# Fitting a minibinder to a DUF4440 protein

The site on this DUF4440 domain-containing protein from Acidobacteriota poses a mixed chemical problem. Phenylalanines and a methionine offer a greasy surface, while acidic residues and arginines lie around it. A binder has to cover the nonpolar part while accommodating both kinds of charge.

Target sequence: MRKRIASVCVLAVLLACRADNPEAQVRKAFEACRVAVEAGDATAAMAPLDPAFRGPEGMDRATARFFLMGTFRQGKVGVTEVRNEVAVQGSEAIQAVDLILTSHGGGLLPQDATQRSFRLTWRKRQGEWLLQSVQSL

Starting binder, a helical minibinder of 69 residues: MAEELEEYVRFFKRYSKKNPRFKPVAEEMEKLIEAAKNAGASSDELKEVRKLLNRAFFNFFFGSSERRR

Predicted starting complex, target first:
């Protein structure tokens, strides 16, 4: 009796779960990173990084992990979004962010608070948005 | 604390092979670590060295954004 009703409900849930807004998917992936950084969780912050990730000055995943772990040993970092623009084209996305970075403990930043702008490039692979690059602006 | 500084030295050597532009920074930081160890730096002094090392990373990777304004 419930096969046809269950099928319609599953299809409706699958359609809703597919999310017709890839921009929202990218923003969710970025937010998970931001939260992980504030939590001092290097593993969680690294999770969306593509294996071929490249940050500023050619920073790779291993370098990013070492930097984050060293940073978190010094103190807590706050990440506040001032601007966050996302443009999606197919399986790629470009994100421009203005962030206020705050530091307690003084080991990471030249100042207690500083504003930095970044361009992030994302690529969707196997249903997941992975961070391909970060460029300082 | 001393073990953490050795992790930095090992990482600097590996990363300098991948990015030669980092080599001058790595050499200066390795000299700082060695000087601190040779001087018998206290635990507090080693913490300051670690802060300088991490700040050098930050400036190398992110300092160029200020120069690109």
């Amino acid at each position: 009796m419930r096969k046809r009703i269950a099928s319609v409900c599953v299809l409706a849930v699958l359609l809703a779960c597919r999310a017709d807004n890839p921009e929202a998917q990218v923003r969710k992936a970025f937010e998970a990173c931001r939260v992980a950084v504030e939590a001092g969780d290097a593993t969680a912050a690294m999770a969306p990084l593509d294996p071929a990730f490249r940050g500023p000055e050619g920073m790779d995943r291993a370098t990013a992990r070492f930097f984050l772990m060293g940073t978190f040993r010094q103190g807590k970092v706050g990440v506040t979004e001032v601007r966050n623009e996302v443009a999606v084209q197919g399986s790629e996305a470009i994100q421009a962010v203005d962030l206020i970075l705050t530091s307690h403990g003084g080991g990471l930043l030249p100042q207690d608070a500083t504003q930095r702008s970044f361009r992030l490039t994302w690529r969707k692979r196997q249903g997941e948005w992975l961070l391909q690059s970060v460029q300082s602006l | 604390m001393a073990e953490e500084l050795e992790e930095y030295v090992r990482f600097f050597k590996r990363y300098s092979k991948k990015n030669p532009r980092f080599k001058p920074v790595a050499e200066e930081m390795e000299k700082l670590i060695e000087a601190a160890k040779n001087a018998g730096a206290s635990s507090d002094e080693l913490k300051e060295v670690r802060k300088l090392l991490n700040r050098a990373f930050f400036n190398f990777f992110f300092g160029s954004s200020e120069r690109r304004r």

All structures and outcomes here are computed, and none is measured by experiment. Each design makes one or more swaps in the parent, meaning the best binder so far.

## Helix 3 and the nonpolar patch

The first design is F61M/F62Y. Binder F61 rests on target E57, M59 and T63, and binder F62 on target P56, F67 and F118. The computed verdict is detrimental, and the parent stays. The variant cannot be placed reliably on the target, so its contacts offer no explanation, and neither swap can be singled out.

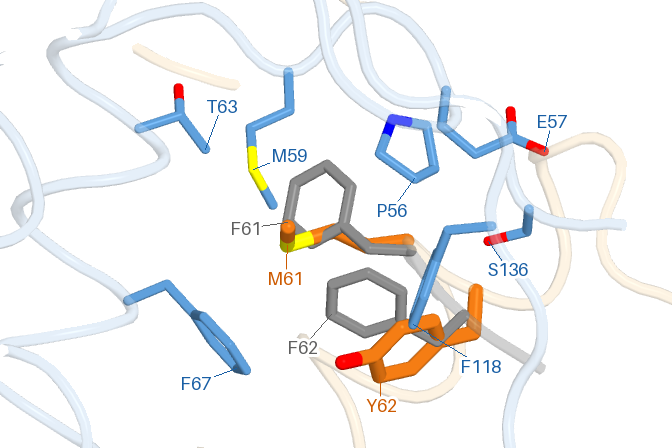
F61M/F62Y overlaid on the parent's pose near target M59, F67 and F118, with old side chains gray, new ones orange and target residues blue. Throughout, dashed lines are the polar contacts of just the one model drawn; the text counts only contacts that most of the models share.

F61L changes only the ring lying on target E57, M59 and T63. Carrying it, the binder is predicted to attach far more firmly, and this design becomes the parent. L61 keeps target M59 and reaches F67, while binder N19, G63 and S65 gain hydrogen bonds to target E57, R116 and T114, respectively. A compact, branched side chain probably fits here better than a flat ring and lets the helix settle.

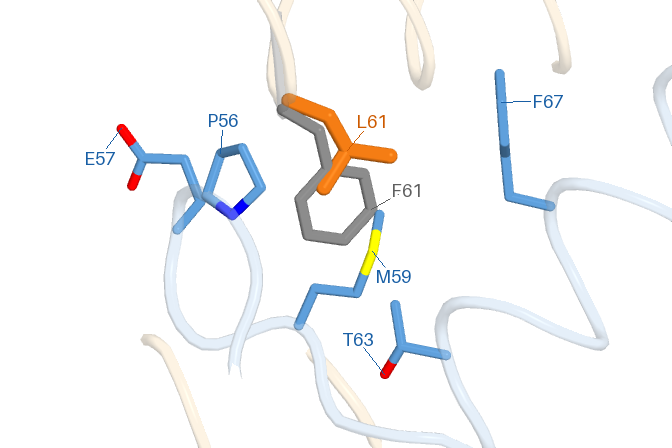
F61L with target E57, M59, T63 and F67.

## The polar rim and its neighbors

In R50A/K51N, binder R50 starts close to the like-charged target R73, and binder K51 grazes target Q74 and G105. Predicted binding deteriorates, so the pair is dropped. N51 lies against target Q74, A50 hardly reaches it, and binder G63 and S65 lose their hydrogen bonds to target R116 and T114. Any relief of charge repulsion is apparently outweighed, though either swap could be responsible.

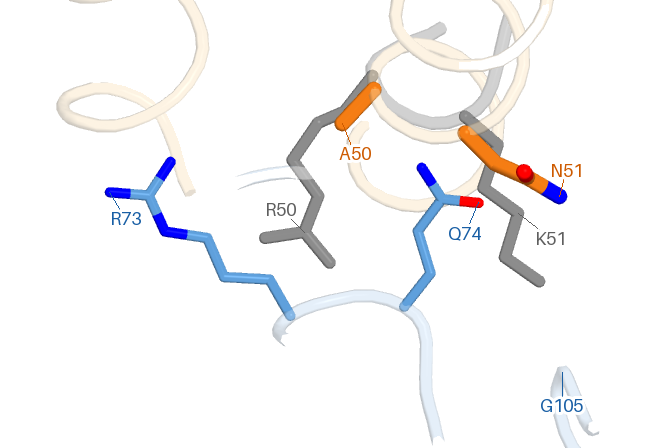
R50A/K51N with target R73, Q74 and G105.

K18R replaces a binder lysine that forms a salt bridge with target D60. It scores as inconsequential and is not kept. Arginine preserves the bridge and adds hydrogen bonds to target T63 and the G58 backbone, while binder S65 loses its bonds to target T114 and R116. Either positive side chain seems adequate.

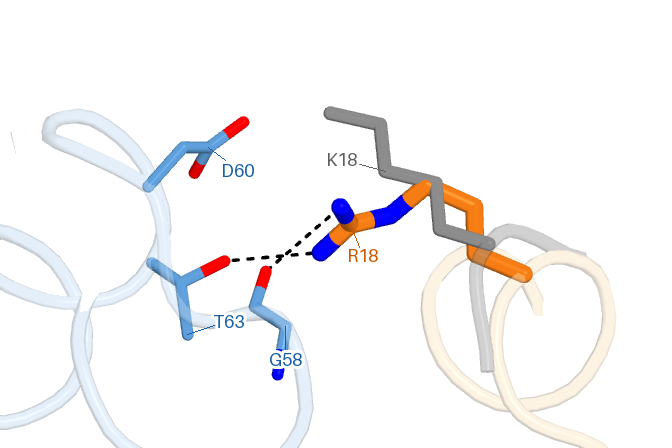
K18R with target G58, D60 and T63.

R50Y/L61M alters the binder arginine beside target R73 and the leucine on target M59 and F67. The binder is expected to hold far less firmly, and the parent stands. Y50 makes a backbone hydrogen bond to target Q74. M61 touches target E57 and M59 but not F67, and binder F57 comes off target F66. Poorer coverage of the target's rings is a plausible cause, but the swaps are not separated.

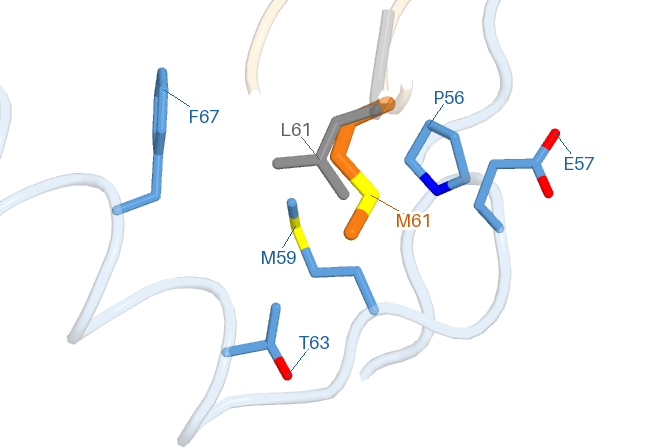
L61M, from R50Y/L61M, with target E57, M59 and F67.

R21A removes the binder's helix 2 arginine, which pairs with target E57. Modelled binding is essentially unchanged, and R21 stays. Alanine makes no lasting contact, and binder N19 also loses its side-chain bond to E57, while binder K51 gains one to the target G105 backbone. The salt bridge looks dispensable, perhaps because water competes well for charges at the rim.

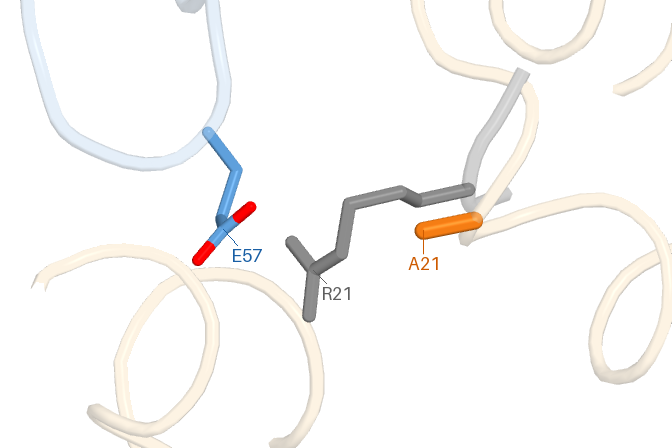
R21A with target E57.

K18R/R50K exchanges the binder's positive residues facing target D60 and R73. The computed effect is strongly detrimental, and neither swap is adopted. No dependable pose emerges to show why. Since K18R alone is neutral, suspicion falls on R50K or the combination, even though the charges are preserved.

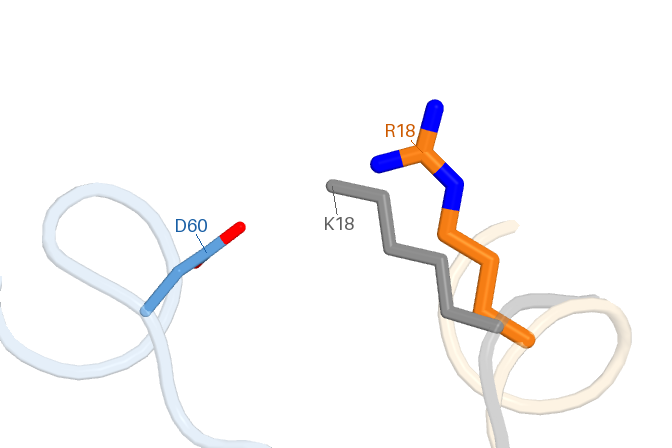
K18R, from K18R/R50K, overlaid on the parent's pose beside target D60.

## Along the target helix and the E57 loop

N54H/F58S changes binder N54, hydrogen-bonded to target T71, and binder F58, which lies against target F67, L101 and R116. With both swaps, the binder is predicted to attach more firmly, making this the new parent. H54 bonds to the side chain and backbone of target T71 and also covers F67, G70 and Q74, whereas S58 only brushes F67. Histidine may suit this spot by combining a flat surface with polar nitrogens. Removing the bulky F58 could also help, so the credit belongs to the pair.

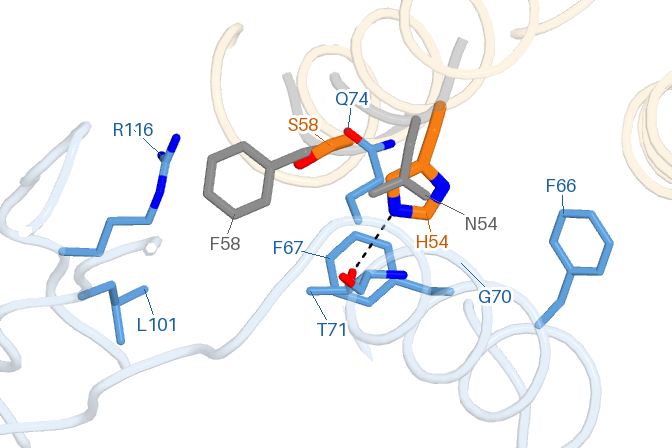
N54H/F58S with target F67, G70, T71, Q74, L101 and R116.

K18R/F57L involves the binder lysine paired with target D60 and the binder ring on target F66 and F67. Relative to the parent, predicted binding holds steady, and the pair is set aside. R18 again bonds to target D60, T63 and G58, and L57 still meets both target rings. Position 57 appears to need a nonpolar side chain, but not necessarily an aromatic one.

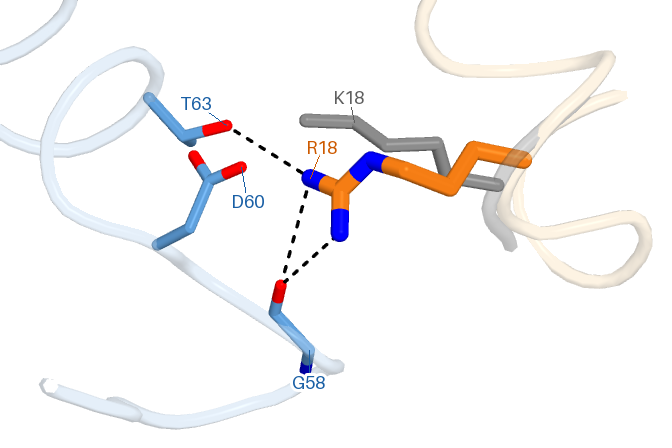
K18R, from K18R/F57L, with target G58, D60 and T63.

In N19Q/E34D, the binder's loop residue N19 starts out bonded to the backbone and side chain of target E57, while binder E34 has no stable target contact. The computed verdict is beneficial, and both swaps enter the parent. Q19 only skims target E57 and G58, and D34 stays clear. Elsewhere, binder S64 bonds to target E57 and binder S65 meets target S136. A small repositioning may be involved, but the contacts do not clearly explain the gain or assign it to either swap.

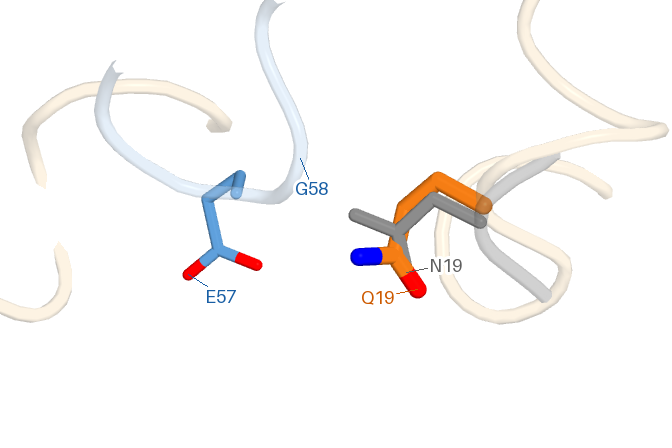
N19Q, from N19Q/E34D, with target E57 and G58.

## Helix 1 and the binder's tail

E4V/E7D changes binder E4, which lies against target R73 in a salt bridge, and binder E7, which lightly touches target F66 and R73. The binder is expected to attach about as firmly as before, so the parent remains. V4 still leans on target R73, and D7 grazes F66. The salt bridge seems unnecessary, as do the recently gained binder S64 and S65 contacts, which also disappear.

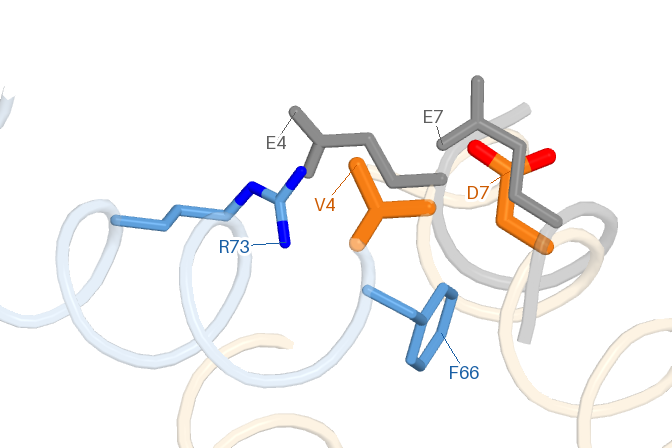
E4V/E7D with target F66 and R73.

E30I/G63D swaps binder residues that have no persistent target contact. Predicted binding stays level, and the swaps are left behind. I30 remains off the interface, while D63 forms a salt bridge with target R116. Binder Q19 gains a bond to the target E57 backbone, and binder S65 leaves target S136. The new charge pair may merely repay the cost of shedding water.

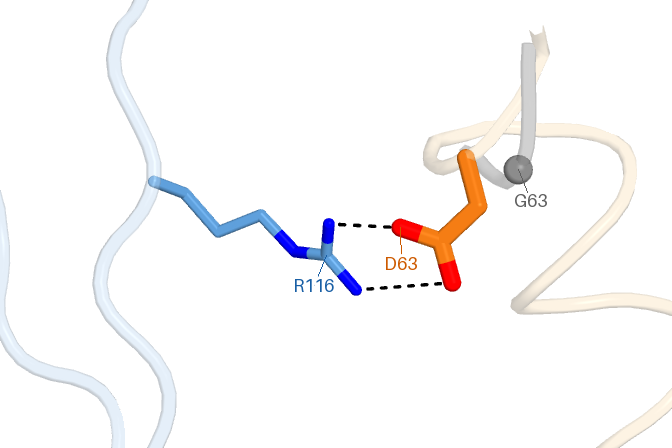
G63D, from E30I/G63D, with target R116.

F11Y/R50Q alters the binder ring on target T63 and F66 and the binder arginine now resting against target R73. It scores as detrimental and is discarded. Y11 keeps both partners and hydrogen-bonds to T63, but binder Y15 no longer rests on that threonine. Q50 scarcely reaches target R73 and Q74. Lost packing at either site could account for the decline.

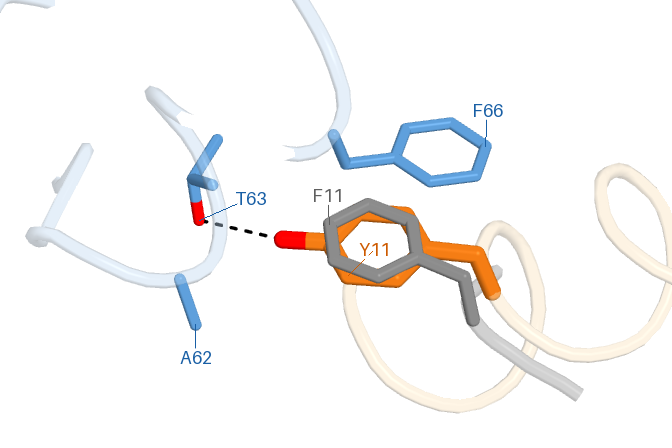
F11Y, from F11Y/R50Q, with target A62, T63 and F66.

E66K reverses the charge of a binder residue that forms a salt bridge with target R116. The modelled binder holds with roughly equal firmness, and E66 is retained. K66 finds no regular partner, and the binder S64 and S65 contacts lapse. The tail probably contributes little, and a flexible lysine can turn toward solvent.

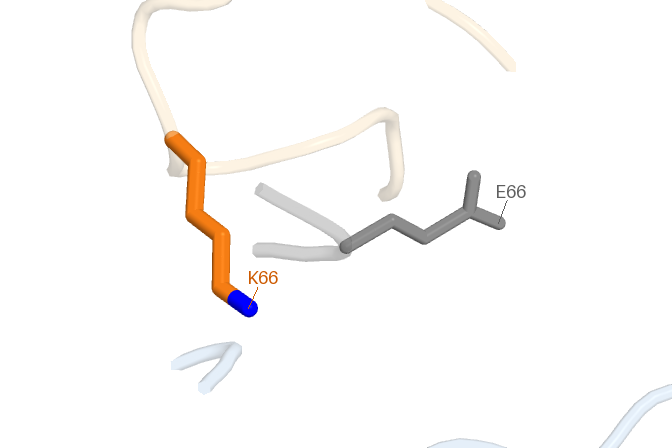
E66K, with the old binder overlaid on the new pose and no target residue near enough to draw.

## Around target F67 and R73

F62Y adds a hydroxyl to the binder ring nestled among target P56, F67, R116 and F118. Predicted binding deteriorates sharply, and F62 stays. Tyrosine loses target P56, keeps the other neighbors and gains no hydrogen bond. The hydroxyl likely crowds the pocket or is buried without a partner, which may also help explain F61M/F62Y.

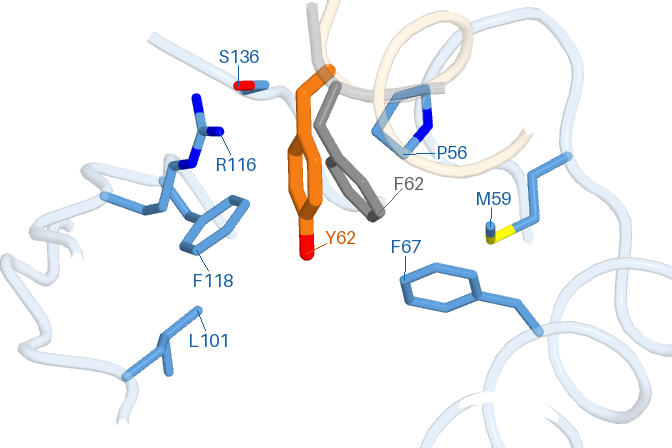
F62Y with target P56, F67, R116 and F118.

E7D shortens the binder glutamate that just reaches target F66 and R73. The computed effect is inconsequential, leaving the parent in place. D7 retains only a glancing contact with F66, and binder S64 loses its bond to target E57. As with E4V/E7D, this position seems peripheral.

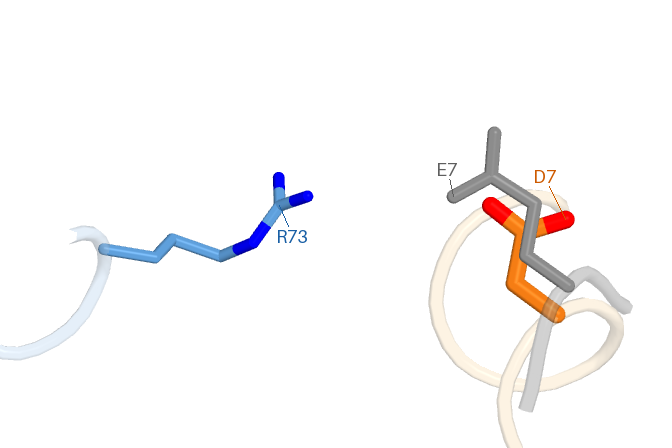
E7D with target R73.

R50Q/F62Y changes the binder arginine against target R73 and the ring among target P56, F67, R116 and F118. Carrying both, the binder is predicted to attach far less firmly, and the parent is kept. Q50 makes only faint contact, Y62 again misses target P56, and binder F57 leaves target F66, although binder S65 meets target L137. F62Y alone causes a large loss, so the role of R50Q remains unclear.

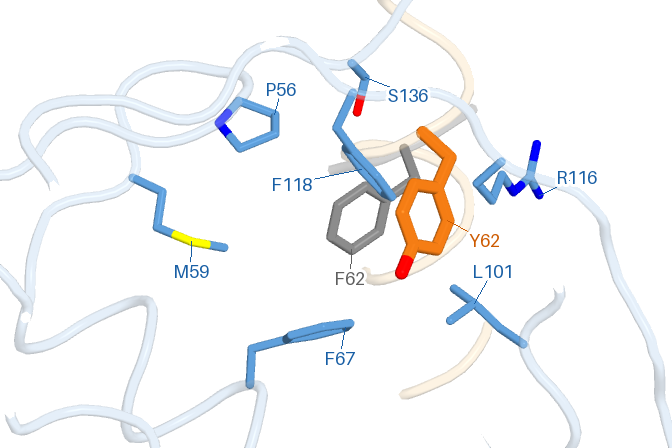
F62Y, from R50Q/F62Y, with target P56, F67, R116 and F118.

## What this target wants

The best design carries N19Q/E34D/N54H/F58S/F61L. It is predicted to bind far better than the starting binder, with a confidently modelled interface.

Final binder: MAEELEEYVRFFKRYSKKQPRFKPVAEEMEKLIDAAKNAGASSDELKEVRKLLHRAFSNFLFGSSERRR

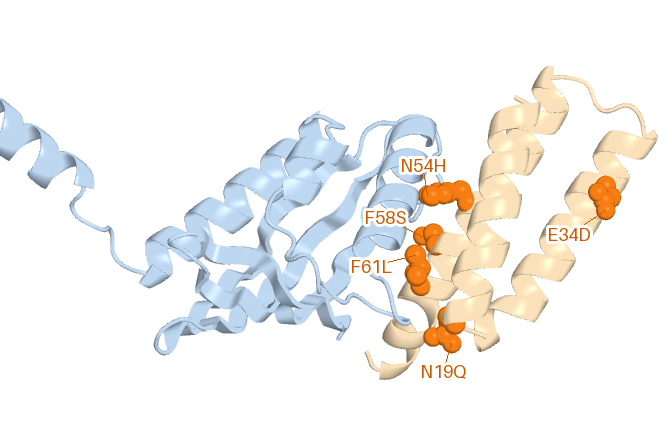
The final complex, with the target pale blue, the binder pale orange and side chains that differ from the start shown as orange spheres.

The predictions favor a closely fitted nonpolar core around target F67. On the binder, that means leucine rather than phenylalanine at 61, phenylalanine rather than tyrosine at 62, and a nonpolar residue at 57, where leucine is tolerated. Binder Y8, F11 and Y15 cover target F66 and T63 from helix 1, though none is tested alone. H54 against target T71 is favored together with S58, and Q19 together with D34.

At the rim, either lysine or arginine at binder 18 serves target D60. Binder R50 is worth keeping despite the nearby target R73: every design replacing it fares worse, although each includes another swap. Methionine at 61 deserves caution on the same grounds.

Salt bridges from binder positions 4, 21, 63 and 66 make little predicted difference. The models advise against trading close packing for extra polar contacts, and most clearly against a hydroxyl on the ring at binder position 62.